The target is a thioredoxin-like fold domain-containing protein from Caldilinea aerophila, and the sequence used may be only one domain of it. The binding site is a largely hydrophobic surface where a loop lies beside beta strands.

Target sequence: MKQAAPLQLKVYVTPHCFNCDYAMEIAETVRRRYPHVAVQVIDLSDPQEPRPEIVFATPTYLLNGCVWSLGNPSQQQIEKTFGRVAEHSS

Starting nanobody: DVQLVESGGGSVQAGGSLRLSCAASGRTSGIEAMAWFRQAPGKEREFVVAIELSDGSTSYADSVKGRFTISVDNAKDTVYLQMNSLKPEDTAVYYCAALAYDPDTGLMPNYWGLGTQVTVSS

Residues are numbered sequentially along each chain, not by an antibody scheme. All structures and outcomes here are computed predictions, and no binding was measured.

The target's loop contributed Glu53, Ile54, Phe56 and Ala57, and its strands Leu63 and Cys66 through Leu70. In the starting complex, the binder's Ala33, Ala35, Phe37, Phe47, Ala50 and Leu99 surrounded target Phe56. Binder Arg45, in the framework, formed a salt bridge with target Glu53, while the CDR3 loop reached across the strands.

The first mutant changed the binder's Met108 to Phe and Asn110 to Glu, both in CDR3, and predicted affinity decreased. Met108 had lain against target Val67 and Leu70, with a hydrogen bond between its backbone and that of Val67, and Asn110 had met target Ile54. The nanobody now docked differently and lost these contacts, leaving Phe108 only grazing target Phe56.

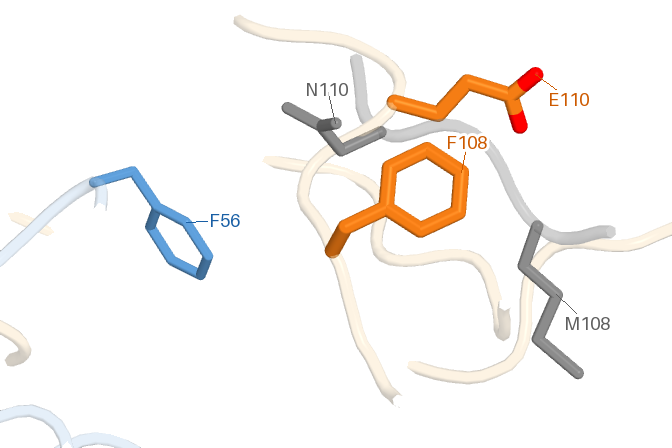
Met108 to Phe and Asn110 to Glu near target Phe56, with the old binder superposed on the new pose; old side chains are gray, new ones orange and target residues blue. The close-ups each come from a single predicted structure, whose polar contacts are dashed; the discussion ignores those that don't recur across predictions.

Changing Leu107 to Asp, Pro109 to Glu and Asn110 to Gln in CDR3 had a strongly negative predicted effect. Leu107 had covered the target's Leu63, Cys66 and Trp68, and Pro109 had brushed Cys66. The mutant could not be docked reliably. Carboxylates are costly to bury, so two acids probably suited this nonpolar patch poorly.

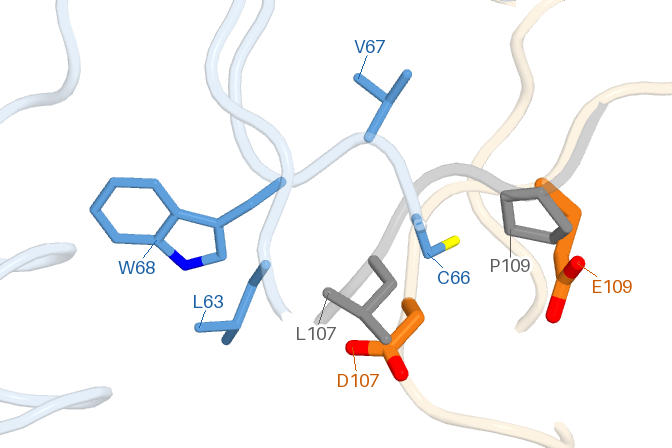
Leu107 to Asp and Pro109 to Glu, superposed on the earlier pose, with target Leu63, Cys66, Val67 and Trp68.

With Met34 to Arg in CDR1 and Asn110 to Val in CDR3, the nanobody ranked lower. Met34 had made no lasting contact with the target, whereas Asn110 had rested on target Ile54. The mutant's placement was uncertain, which the earlier contacts did not explain.

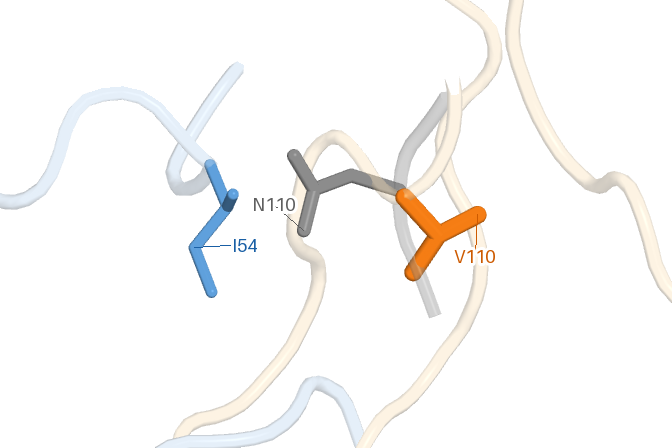
Asn110 to Val, superposed on the earlier pose, beside target Ile54.

Predicted affinity decreased when Glu32 in CDR1 was changed to Gly and Leu99 in CDR3 to Val. Glu32 had only skimmed target Leu70, but Leu99 had bridged the target's Phe56, Val67 and Leu70. No dependable complex emerged, perhaps because valine was too short to span loop and strand.

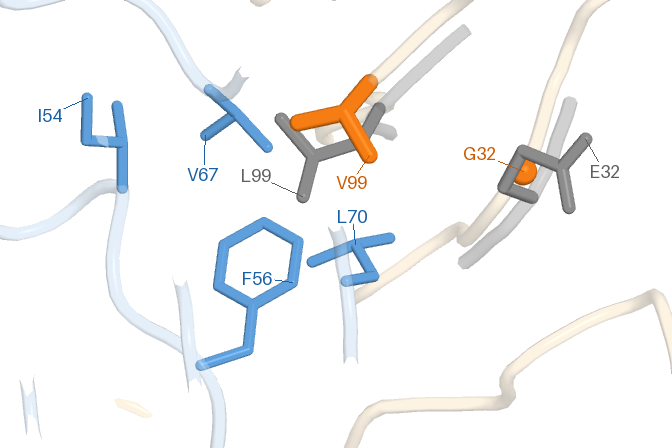
Leu99 to Val and Glu32 to Gly with target Ile54, Phe56, Val67 and Leu70.

The next mutant, Ala35 to Phe in CDR1 with Pro109 to Asp, ranked far lower. The small Ala35 had sat against target Phe56 and Pro109 at the edge of target Cys66, and the binding mode was now unresolved. A second ring may have crowded Phe56, or losing proline may have loosened CDR3.

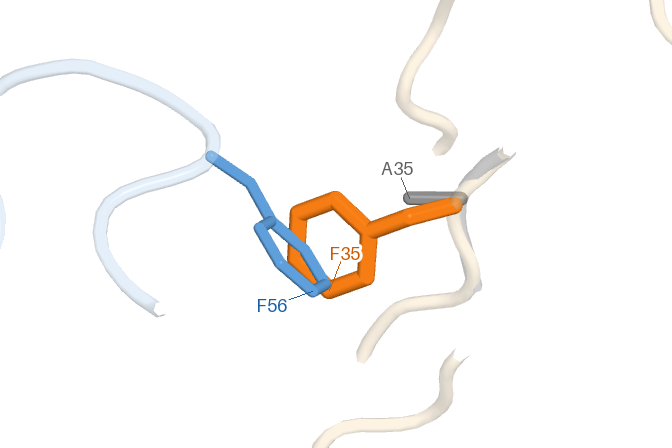
Ala35 to Phe, superposed on the earlier pose, beside target Phe56.

For Ala33 to Gly in CDR1, with Gly106 to Phe and Pro109 to Val in CDR3, the predicted effect was strongly negative. The original residues had met the target's Phe56, Trp68 and Cys66 respectively, the last two only lightly. The mutant found no reliable position. Glycine and proline have distinctive backbone preferences, so replacing them may have reshaped CDR3.

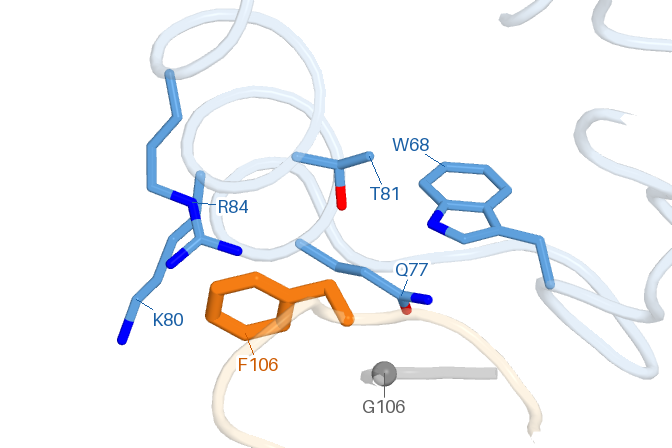
Gly106 to Phe with target Trp68, Gln77, Lys80, Thr81 and Arg84.

Mutating Glu32 to Val, Ala97 to Leu and Asn110 to Tyr increased predicted affinity. Tyr110 kept the contact with target Ile54, and Leu97, at the base of CDR3, just reached target Ile54 and Phe56, where alanine had made no steady contact. Val32 gave up the light touch on target Leu70, and binder Ala35 no longer met Phe56. More nonpolar surface near Ile54 may have helped, though no single mutation could be credited. This mutant replaced the starting nanobody as the best design so far.

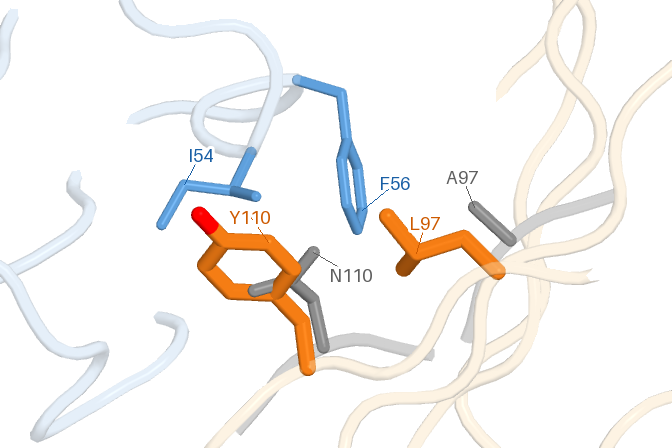
Asn110 to Tyr and Ala97 to Leu with target Ile54 and Phe56.

On that new background, Leu99 to Pro with Pro109 to Tyr caused a large decrease in predicted affinity, and the docking became uncertain. Proline lacks leucine's reach and restricts the backbone, so it probably could not bridge target Phe56, Val67 and Leu70. The proline next to target Cys66 was lost at the same time.

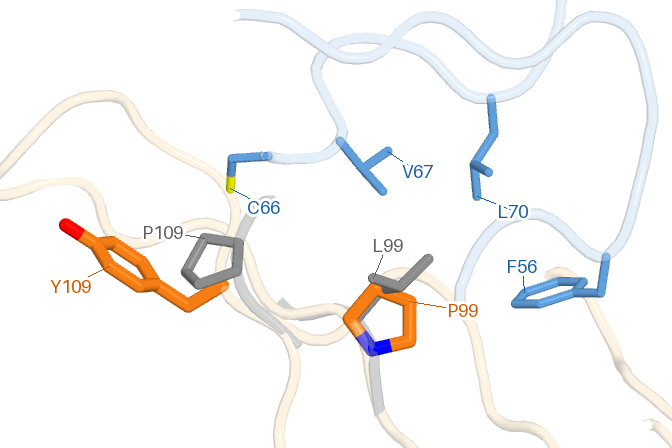
Leu99 to Pro and Pro109 to Tyr, superposed on the earlier pose, with target Phe56, Cys66, Val67 and Leu70.

A mutant carrying Gly106 to Glu, Leu107 to His and Tyr110 to His ranked far below the best design so far. No trustworthy pose was found. Leu107 had covered the patch around target Trp68 and Tyr110 had lain on target Ile54, and the more polar histidines were plausibly poor partners for both.

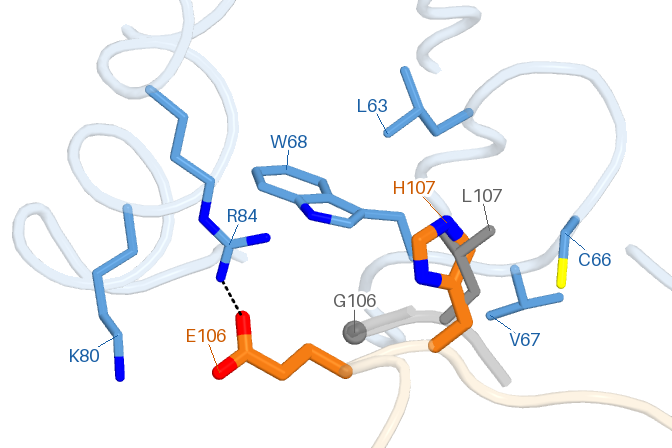
Leu107 to His and Gly106 to Glu with target Leu63, Cys66, Val67, Trp68, Lys80 and Arg84.

The predicted effect of Leu99 to Tyr with Tyr110 to Val was positive. Tyr99 retained leucine's contacts with target Phe56, Val67 and Leu70, and also reached target Ile54, forming a hydrogen bond to its backbone. Val110 still rested on Ile54, and the binder's Glu52, in CDR2, came against Phe56. Tyrosine seemed to suit this junction, offering a ring for the nonpolar side chains and a hydroxyl for the backbone, although its effect was not isolated. The best design so far now included both mutations.

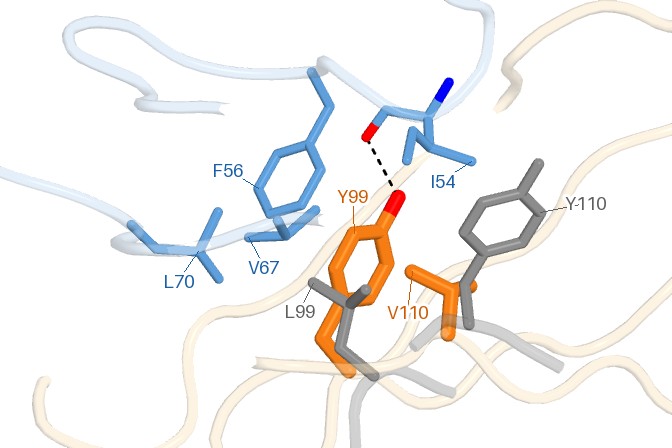
Leu99 to Tyr and Tyr110 to Val with target Ile54, Phe56, Val67 and Leu70.

Changing Tyr99 to Arg and Gly106 to Glu sharply decreased predicted affinity. Tyr99 had tied the target's loop to its strand, and Gly106 had lightly touched target Trp68 and Gln77. The mutant could not be placed with confidence. Arginine can donate hydrogen bonds too, but its charge was probably unwelcome among Phe56, Val67 and Leu70.

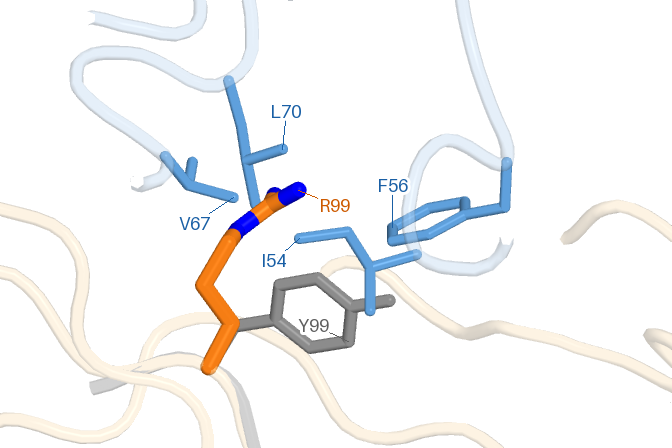
Tyr99 to Arg, superposed on the earlier pose, with target Ile54, Phe56, Val67 and Leu70.

Ser59 to Met in CDR2, combined with Gly106 to Trp and Leu107 to Gly, ranked much lower. Met59 pressed on target Phe56, which serine had only grazed. Trp106 met the target's Gln76, Gln77 and Lys80 and made backbone hydrogen bonds with Trp68 and Gln77, while binder Met108 and Val110 gained target Trp68 and Val67 respectively. However, Gly107 merely brushed Val67 and Trp68, and binder Glu52 left Phe56. The added contacts apparently could not make up for losing leucine's cover of the strands.

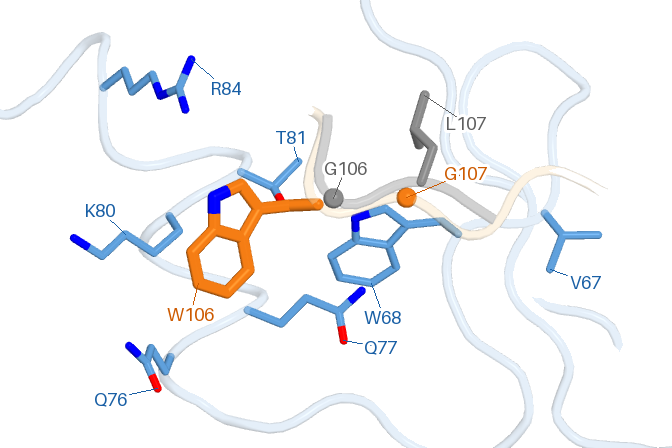
Gly106 to Trp and Leu107 to Gly with target Val67, Trp68, Gln76, Gln77 and Lys80.

Ser59 to Ala with Leu97 to Glu had a large negative predicted effect and left the complex poorly defined. Ser59 had skimmed target Phe56 and Ala57, and Leu97 by now had no steady target contact. Lost contacts therefore explained little, although a charge at the base of CDR3 may have disturbed the binder itself.

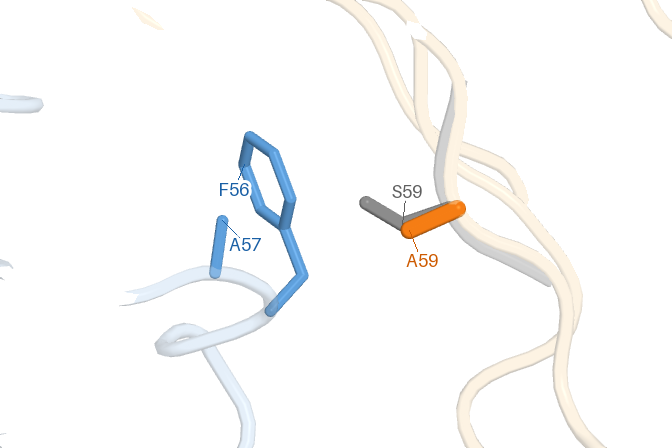
Ser59 to Ala, superposed on the earlier pose, with target Phe56 and Ala57.

When Pro109 was changed to Glu and Val110 to Ile, predicted affinity decreased greatly, and no reliable pose remained. Isoleucine is chemically close to the valine that had met target Ile54. Suspicion thus fell more on exchanging the rigid proline beside target Cys66 for a flexible acid.

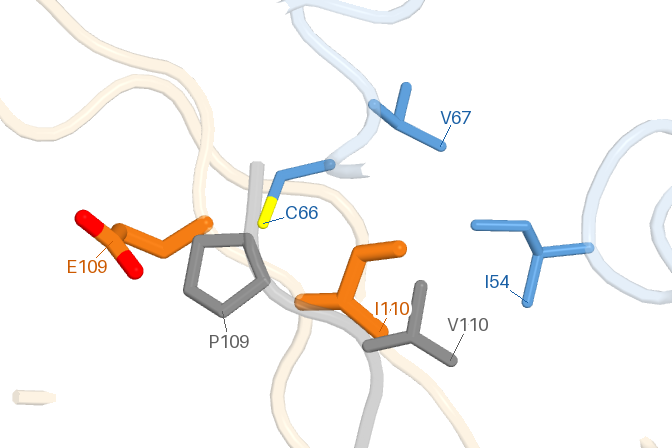
Val110 to Ile and Pro109 to Glu with target Ile54, Cys66 and Val67.

The mutant with Leu107 to Ile and Val110 to Thr ranked far lower. Ile107 kept target Trp68 but lost Leu63 and Cys66, and Thr110 left target Ile54 and only grazed Val67. Both mutations preserved size, which suggested that the position of a branch or the presence of a hydroxyl mattered here.

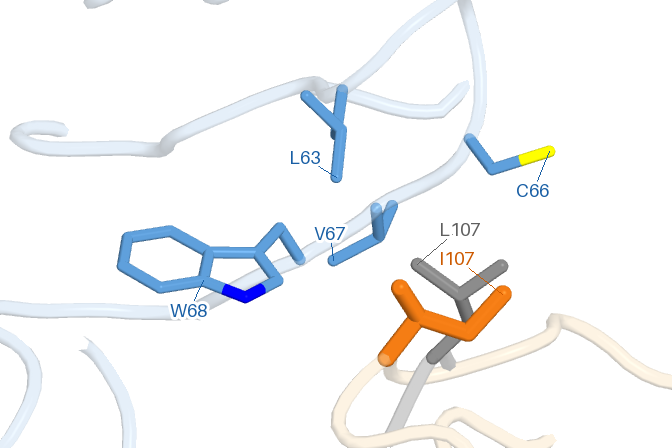
Leu107 to Ile with target Leu63, Cys66, Val67 and Trp68.

Met108 to Phe together with Val110 to Leu gave a strongly negative predicted effect, with no dependable docking. Met108 had paired its backbone with target Val67 and laid its flexible side chain on Val67 and Leu70. As in the first mutant, a rigid ring may have prevented this close approach, though position 110, beside target Ile54, had again changed too.

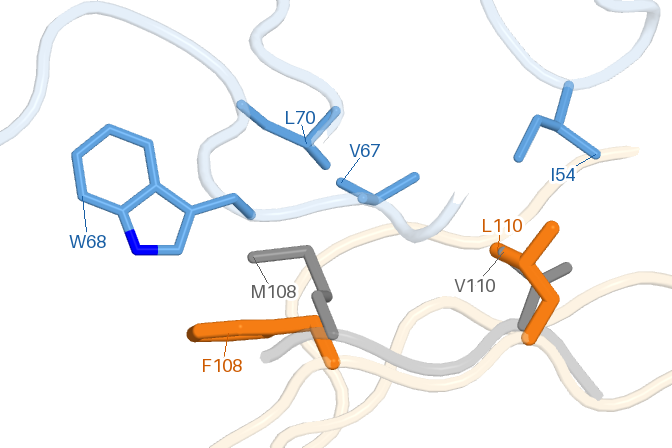
Met108 to Phe and Val110 to Leu, superposed on the earlier pose, with target Ile54, Val67, Trp68 and Leu70.

With Met34 to Arg and Leu97 back to Ala, predicted affinity increased. Neither position held a steady target contact before or after, so the contacts did not explain the gain, and any benefit was presumably indirect. Both mutations were kept.

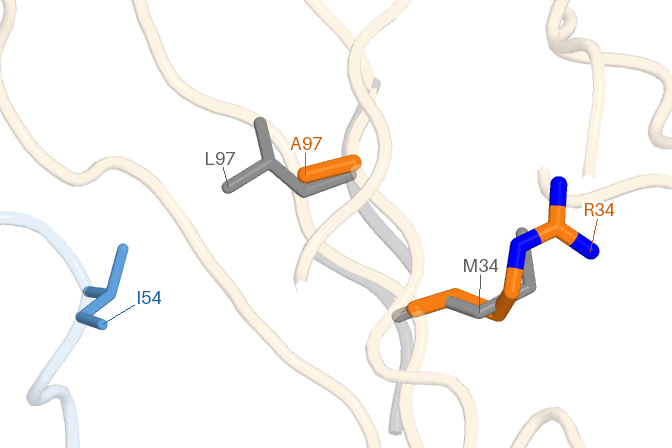
Leu97 to Ala and Met34 to Arg with target Ile54.

This mutant was the best design overall, ranking far higher than the starting nanobody, and its interface was predicted with confidence. It differed from the start by Glu32 to Val, Met34 to Arg, Leu99 to Tyr and Asn110 to Val. Arg34 and Val110 had together ranked lower on the starting background, so their value evidently depended on Val32, Tyr99 or both.

Final nanobody: DVQLVESGGGSVQAGGSLRLSCAASGRTSGIVARAWFRQAPGKEREFVVAIELSDGSTSYADSVKGRFTISVDNAKDTVYLQMNSLKPEDTAVYYCAAYAYDPDTGLMPVYWGLGTQVTVSS

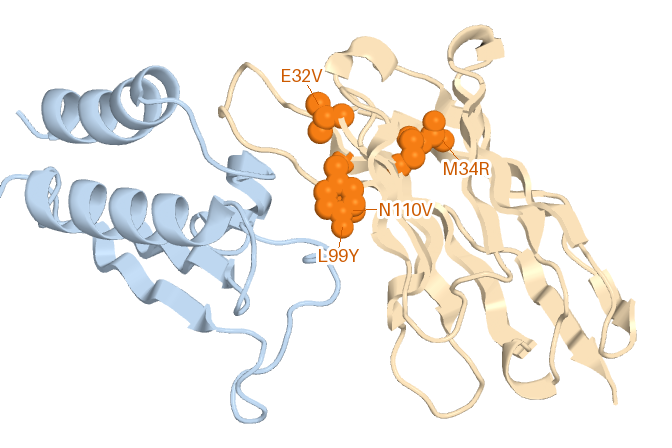
The final complex, with the target pale blue, the binder pale orange and side chains that differ from the start as orange spheres.

For this target, the predictions favored a mostly nonpolar interface joining loop to strands. Binder position 99 was best served by tyrosine, which touched target Ile54, Phe56, Val67 and Leu70 and hydrogen bonded to the Ile54 backbone. The strands favored leucine at binder position 107 over Leu63, Cys66 and Trp68, methionine at 108 with its backbone paired to Val67, and proline at 109 beside Cys66. At 110, valine or tyrosine could rest on Ile54, depending on the surrounding sequence. The binder's Phe47, Ala50 and Glu52 flanked target Phe56, while its Phe37, Trp112 and positively charged Arg45 held target Glu53.

The predictions disfavored charge at binder positions 97, 99, 107 and 109, an aromatic ring at 35 or 108, and every replacement tried for Gly106, Leu107 or Pro109. Since each mutant combined mutations, these preferences remain inferences. They point toward keeping the shape of CDR3 and its hydrophobic fit to the strands, rather than trading that fit for contacts at the edge of the site.